# Refining a minibinder against a NodB homology domain-containing protein

The target was a NodB homology domain-containing protein from Bacteroidota.

Target sequence: MFEKKKQVHITIDDGPSEQYTETLAGILKAHNAQATFFVLGENMEKWPSQSKTLHDFQLANHGYKHINNWKTSPRKQRENIERVEERFPDIEKYYRPPYGFLTLTQMLYCYGRLSIKMWTLMTYDFNHYKTQYALWKRIQSSLRSNRCVLVFHDNLKSSKHTRWLLNRTLLEVNHLSKETVEYSQ

Starting binder: MRRRRILRLIAYRSKSGRWNLTPADADVSDLDDDNDEKIDRSDLYEVDIYADADGNRLTFDFKPL

Predicted structure:
């Protein structure tokens, strides 16, 4: 009987932040979990002490600033990506557009240069109108799939929920199987 | 040659003529296009994006929502 291994990819956008990055990194370490941080270049430069807490994790490109690509010229879209590559040449060649907003021109620009990494579940950890339990139920349902890519956020607006949701998710994944908790390539 | 689906997104064509793409569960309910006009659901497509086996080109399969 052939069974496909379950893959849970933890991804965290918008970091680093002034106050929350080291806490999220600590939660990941406490669970022996890997994760990819899609960092903003300006935040990497603004919060260098928080940036250092990410040295054990994969970092990837979320643009220099959190721009809306649908309202930005192709040249400025490219500059936003390239500024991160220039300042942080050792990060993974993965790009996640802010908001998940991409254009077809960007898709073509990135192909062969950067892998565009979207998600299978937006956790909505920034949503203050839903309870943590309601948000958790969405994550729990997604964890039934053989492969899922979860997006959490490292910023002030999500800080109310993210720590609890991340910790609860990692507990569930570890109880399912230690060997199946992987970061996606 | 077997192509591999690398992404599944929603797509719409903005008034300025751009193809705008995003995952289905991205929050687009309050977002206007690049001309500050509301997005009409009848203008939405699902797009599957494939890489060919050699990795040399992308192909795009659009389907109205």

All structures and binding outcomes described here were computed from models, and none was measured.

## Variant 1: L21F and P23R

Binder Leu21 lay against target Leu102 and Thr103, and binder Pro23 against target Gly100, Met118 and Trp119. The predicted binding outlook for L21F with P23R was negative.

Phe21 additionally reached target Leu104 and Met107, but Arg23 kept only Trp119, and binder Trp19 lost its backbone hydrogen bond to Leu104. Either larger side chain may have unseated the strand.

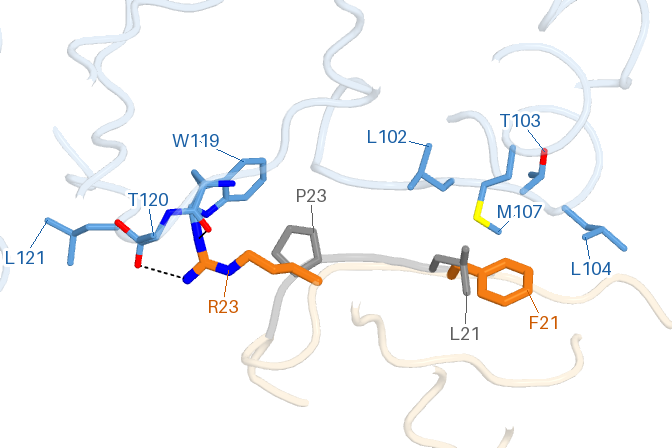
L21F and P23R near target Leu102, Leu104, Met107 and Trp119, with old side chains gray, new ones orange and target residues blue. Dashes in these pictures mark polar contacts in a single prediction; the text goes by what most predictions agree on, which may be fewer bonds.

## Variant 2: N56S

Binder Asn56, in a loop, only grazed target Tyr111. With N56S, predicted binding stayed put. Serine made equally marginal contact, suggesting that the amide had contributed little.

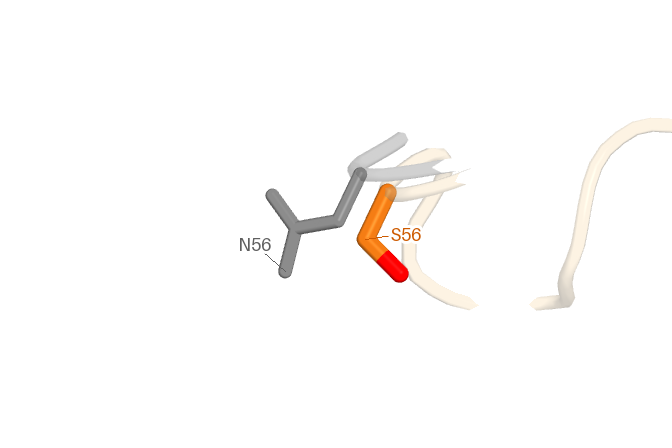
N56S, with no target residue close enough to draw.

## Variant 3: R18K

Arg18, on the binder's second strand, hydrogen-bonded to the backbone of target Asn69, Trp70 and Thr72. Judged against the best design so far, R18K conferred no real change in modelled binding. Lysine kept only the Trp70 bond, so the other two appeared dispensable.

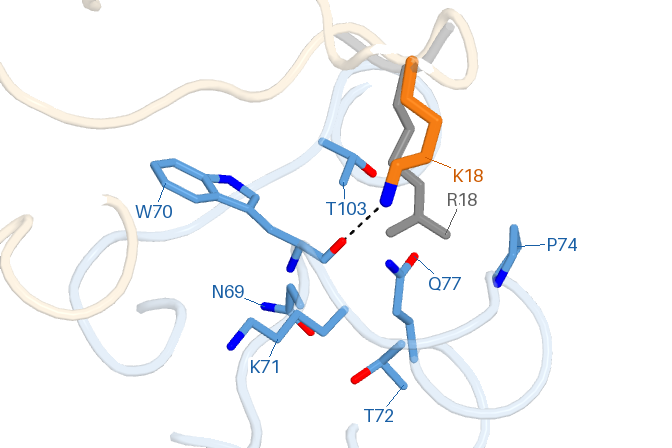
R18K beside target Asn69, Trp70, Lys71 and Thr72.

## Variant 4: F60Y

Phe60, on the binder's fourth strand, rested on target Leu104, Met107 and Leu108. Adding F60Y was expected to leave binding much the same. The more polar tyrosine kept only Leu104, which binder Leu21 now also touched, perhaps compensating.

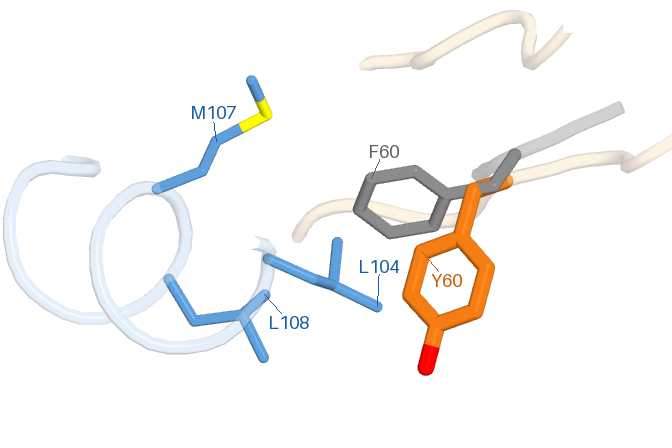
F60Y beside target Leu104, Met107 and Leu108.

## Variant 5: L21I and N56R

Binder Leu21 hydrogen-bonded through its backbone to target Trp70 and Leu102, while binder Asn56 skimmed target Tyr111. The computed outlook for L21I with N56R was unfavorable.

Ile21 lost the Trp70 bond and traded target Thr103 for Leu104, and binder Leu7 came off target Met107 and Ile116. Arg56 remained peripheral. Isoleucine branches next to the backbone and may have fitted poorly despite being hydrophobic.

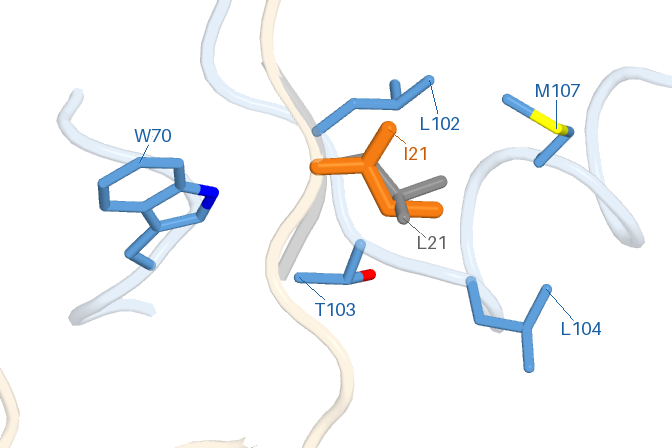
L21I among target Trp70, Leu102, Thr103 and Leu104.

## Variant 6: I39V and N56L

In the binder's loops, Ile39 had no lasting target contact and Asn56 brushed target Tyr111. With I39V and N56L, predicted binding held steady. Neither new side chain engaged the target further, and the loss of one hydrogen bond each from binder Arg18 and Leu21 had no evident cost.

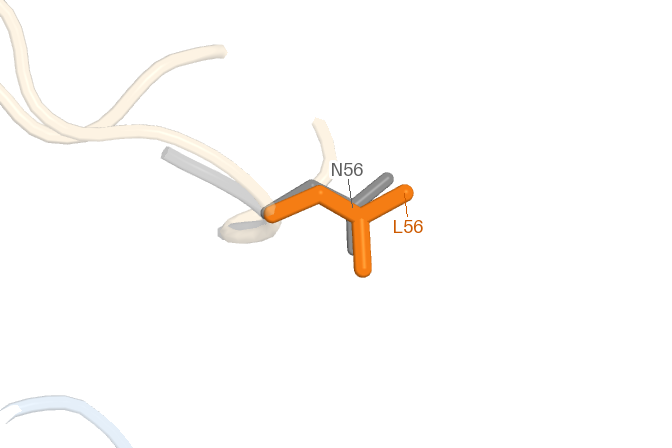
N56L, with no target residue within drawing range.

## Variant 7: D34E and G55M

Binder Asp34 lightly touched target Trp70 and Lys71, and the backbone of binder Gly55 hydrogen-bonded to target Tyr111. Compared with the best design so far, D34E with G55M conferred about the same predicted binding.

Glu34 only brushed Lys71 and Met55 lost the hydrogen bond. A new contact between binder Asp27 and target Phe126 may have offset this.

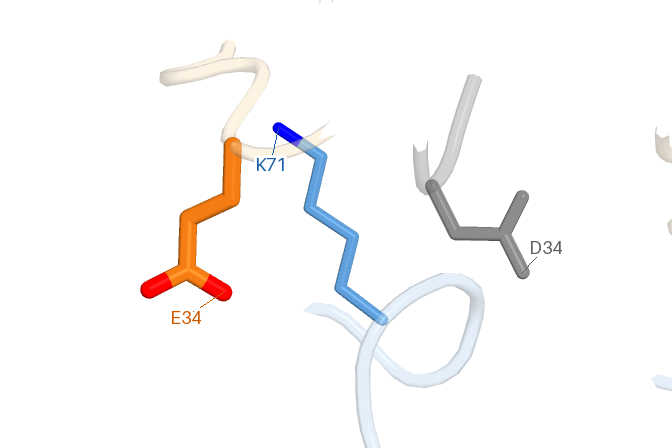
D34E near target Lys71, with the old binder overlaid on the new pose.

## Variant 8: R18K and L21N

Binder Arg18 bonded to the target backbone around Trp70, and binder Leu21 packed against target Leu102 and Thr103. Adding R18K and L21N was predicted to make binding far weaker.

No reliable bound arrangement emerged, so contacts could not be read. Because R18K alone had been neutral, the likely cause was polar asparagine in a site suited to a hydrophobic side chain.

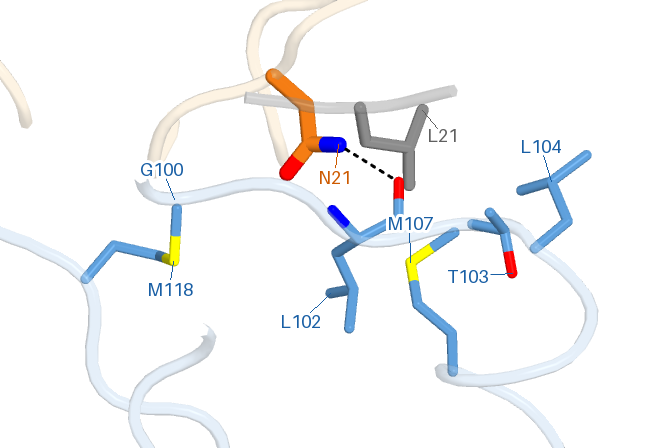
L21N with target Leu102, Thr103, Met107 and Met118.

## Variant 9: Y12F and N56K

Tyr12, on the binder's first strand, leaned on target Trp70, and binder Asn56 grazed target Tyr111. The predicted outlook for Y12F with N56K was positive, and both replacements were carried forward.

Phe12 and Lys56 kept those same contacts, while binder Ala26 and Asp27 gained packing on target Trp119 and Phe126, respectively. Each of these gains had also appeared in a neutral variant, so the contacts did not clearly explain the improvement, and neither replacement could be credited alone.

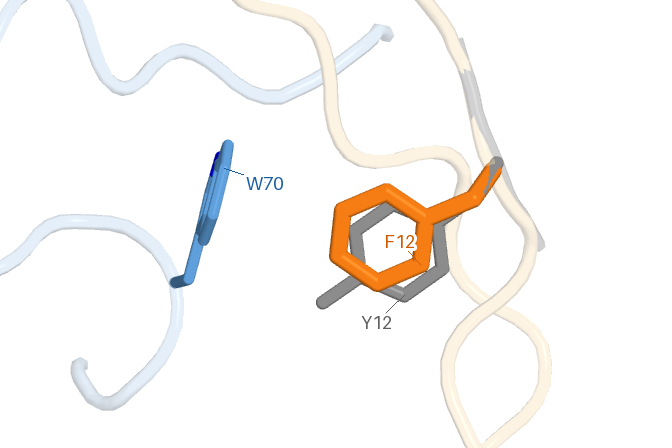
Y12F beside target Trp70.

## Variant 10: L31M and G55Q

Binder Leu31 nestled against target Trp70 and Phe101, and binder Gly55 bonded to target Tyr111. With L31M and G55Q, modelled binding stayed level. Methionine, also hydrophobic, kept both aromatic partners. Gln55 gave up the hydrogen bond, which again seemed inessential.

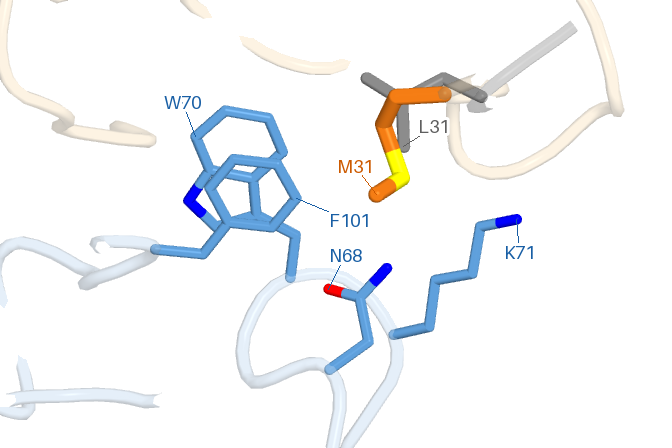
L31M beside target Trp70 and Phe101.

## Variant 11: D34N

Binder Asp34 made only glancing contact with target Lys71. Against the best design so far, D34N conferred no appreciable change in predicted binding. Asn34 had no stable target contact, suggesting that the charge mattered little in this version of the loop.

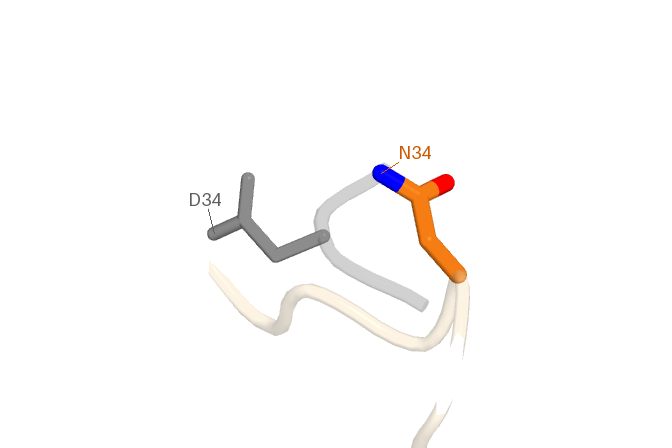
D34N, with the old binder overlaid on the new pose and no target residue near enough to draw.

## Variant 12: N35S

Binder Asn35 sat in a loop without a consistent target partner. Adding N35S was expected to make binding tighter, and it joined Y12F and N56K in the best design so far.

Ser35 merely brushed target Lys71, but binder Glu37 now hydrogen-bonded to target Asn68 and packed against Trp70 and Lys71. The smaller residue probably let the loop settle differently, outweighing the loss of binder Asp36's salt bridge to Lys71 and binder Leu21's bond to Trp70.

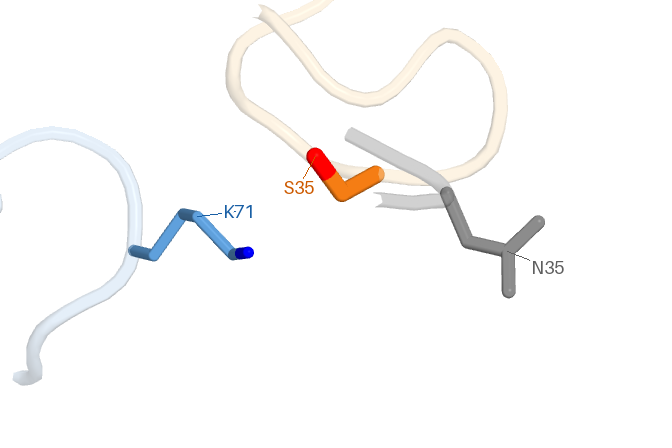
N35S near target Lys71, with the old binder overlaid on the new pose.

## Variant 13: N20Y and A26L

Binder Asn20 rested on target Trp70, and binder Ala26 on target Trp119. The computed outlook for N20Y with A26L was strongly negative.

Tyr20 added a hydrogen bond to the Trp70 backbone and contact with target Thr103, and Leu26 kept Trp119. However, binder Leu7, Asp27 and Val28 lost target Met118, Phe126 and Phe101, respectively. Extra bulk at either site may have pushed these neighbors away.

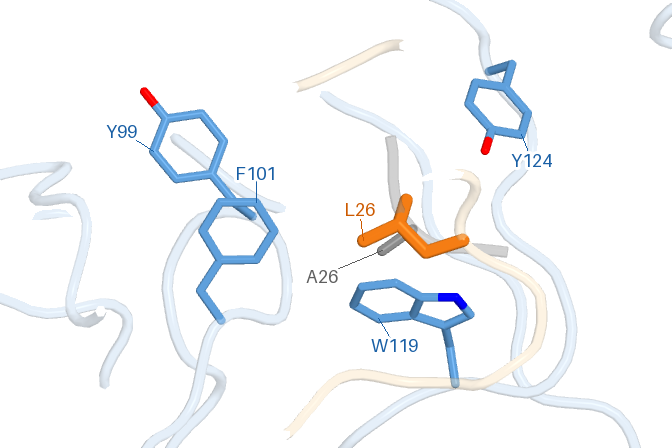
A26L among target Tyr99, Phe101, Trp119 and Tyr124.

## Variant 14: S35R and L58M

Binder Ser35 skimmed target Lys71, and Leu58, on the binder's fourth strand, touched target Met107 and Tyr111. With S35R and L58M, predicted binding went down.

Met58 added target Leu108, but Arg35 found no steady partner and binder Glu37 lost its contacts. This pointed to a disturbed loop, although the replacements were not separated.

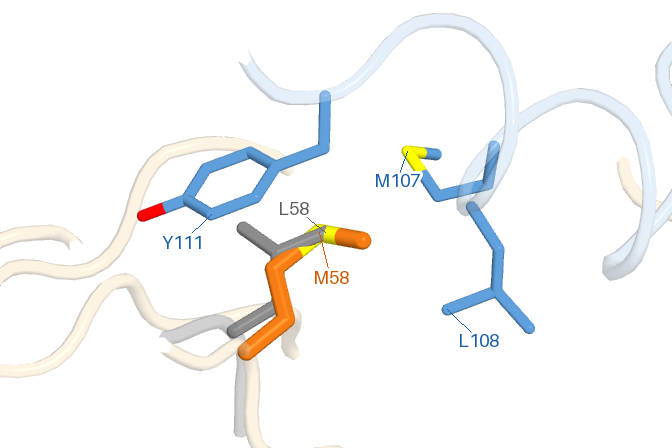
L58M beside target Met107, Leu108 and Tyr111.

## Variant 15: A26V

The methyl group of binder Ala26 lay in a loop against target Trp119. Relative to the best design so far, A26V conferred diminished binding in the model.

Valine kept that contact, but binder Asp27 left target Phe126, and binder Glu37 left target Asn68 and Trp70. This aromatic corner of the target seemed to have little room for a branched side chain.

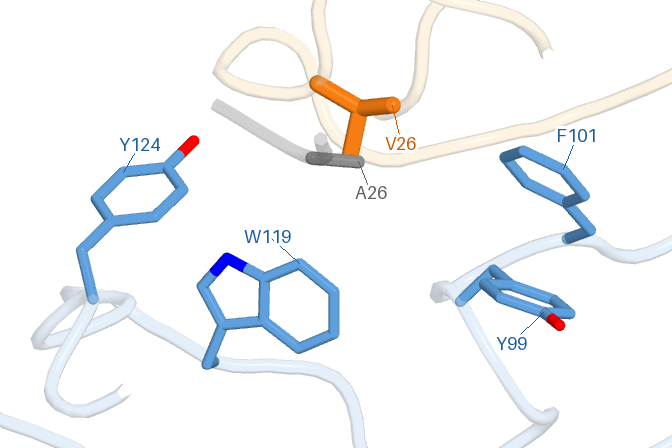
A26V among target Tyr99, Phe101, Trp119 and Tyr124.

## Variant 16: D34N

Binder Asp34, now next to Ser35, had no persistent target contact. Adding D34N to this design was predicted to make binding weaker.

Asn34 grazed target Lys71, and binder Glu37 lost its hydrogen bond to target Asn68. The same replacement had been neutral in variant 11, so aspartate may have helped support the rearranged loop.

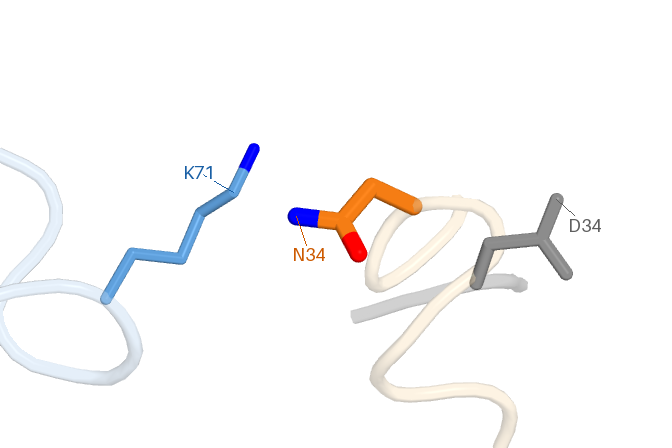
D34N near target Lys71, with the old binder overlaid on the new pose.

## Variant 17: L21I and K56N

Binder Leu21 touched target Leu102 and Thr103, and binder Lys56 brushed target Tyr111. The predicted outlook for L21I with K56N was very unfavorable.

Ile21 kept only Leu102, while binder Gly55 and Asn56 disengaged from Tyr111. As in variant 5, binder Leu7 lost target Met107 and Ile116, again implicating isoleucine's shape, though removing Lys56 may have added to the cost.

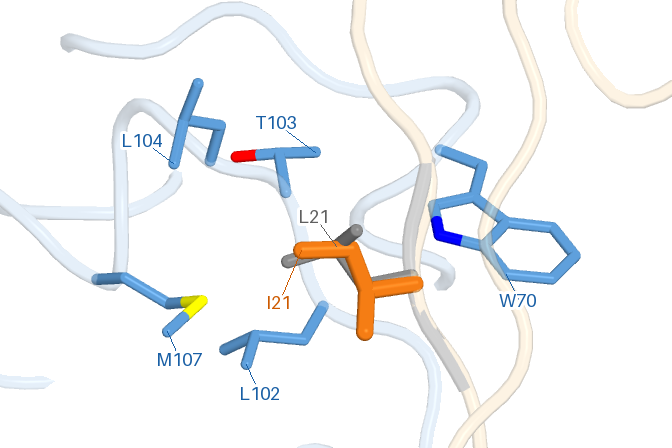
L21I among target Leu102, Thr103, Leu104 and Met107.

## Variant 18: S35R and R57Q

Binder Ser35 and Arg57 lightly touched target Lys71 and Tyr111, respectively. With S35R and R57Q, computed binding fell.

Gln57 stayed marginal and Arg35 packed against Lys71, but binder Glu37 lost target Asn68, Trp70 and Lys71. Both variants containing S35R shared this loss, suggesting that the long, positive side chain disrupted the loop.

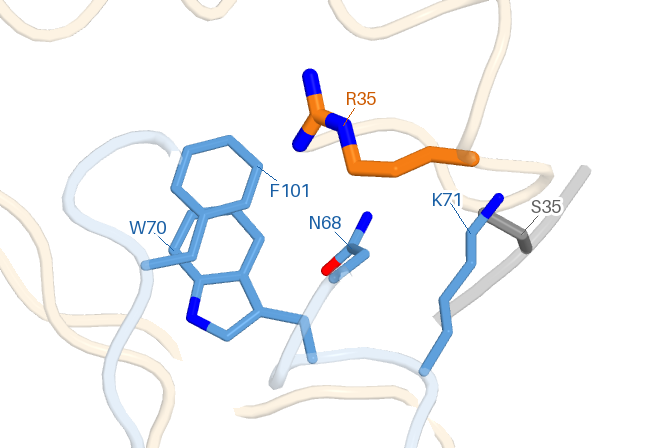
S35R near target Asn68, Trp70 and Lys71, with the old binder overlaid on the new pose.

## What this target wants from a binder

The best design overall was variant 12, carrying Y12F, N35S and N56K. It had a confidently modelled interface and was predicted to bind better than the start.

Final binder: MRRRRILRLIAFRSKSGRWNLTPADADVSDLDDDSDEKIDRSDLYEVDIYADADGKRLTFDFKPL

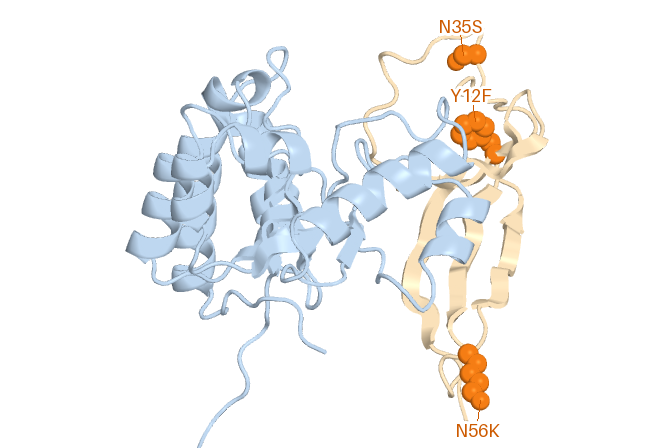
The final complex, with the target pale blue, the binder pale orange and side chains that differ from the start as orange spheres.

The predictions favored a binder strand whose Trp19 and Leu21 paired backbone to backbone with target Leu104 and Leu102. Hydrophobic binder residues Leu7, Leu9, Pro23, Ile49, Leu58 and Phe60 covered the surface around target Met107 and Met118, while binder Phe12 and Leu31 met target Trp70. Binder Asp25 and Glu37 supplied hydrogen bonds to target Trp119 and Asn68, respectively.

Within the binder, the predictions preferred leucine at 21, small residues at 26 and 35, and aspartate at 34 once Ser35 was present. They tolerated lysine at 18, methionine at 31, tyrosine at 60 and changes at 55. They disfavored added bulk at 26 and every variant that replaced Leu21 or placed arginine at 35, although those last changes were only tried in pairs. Larger side chains that gained contacts of their own while neighbors lost theirs were consistently predicted to be a poor trade.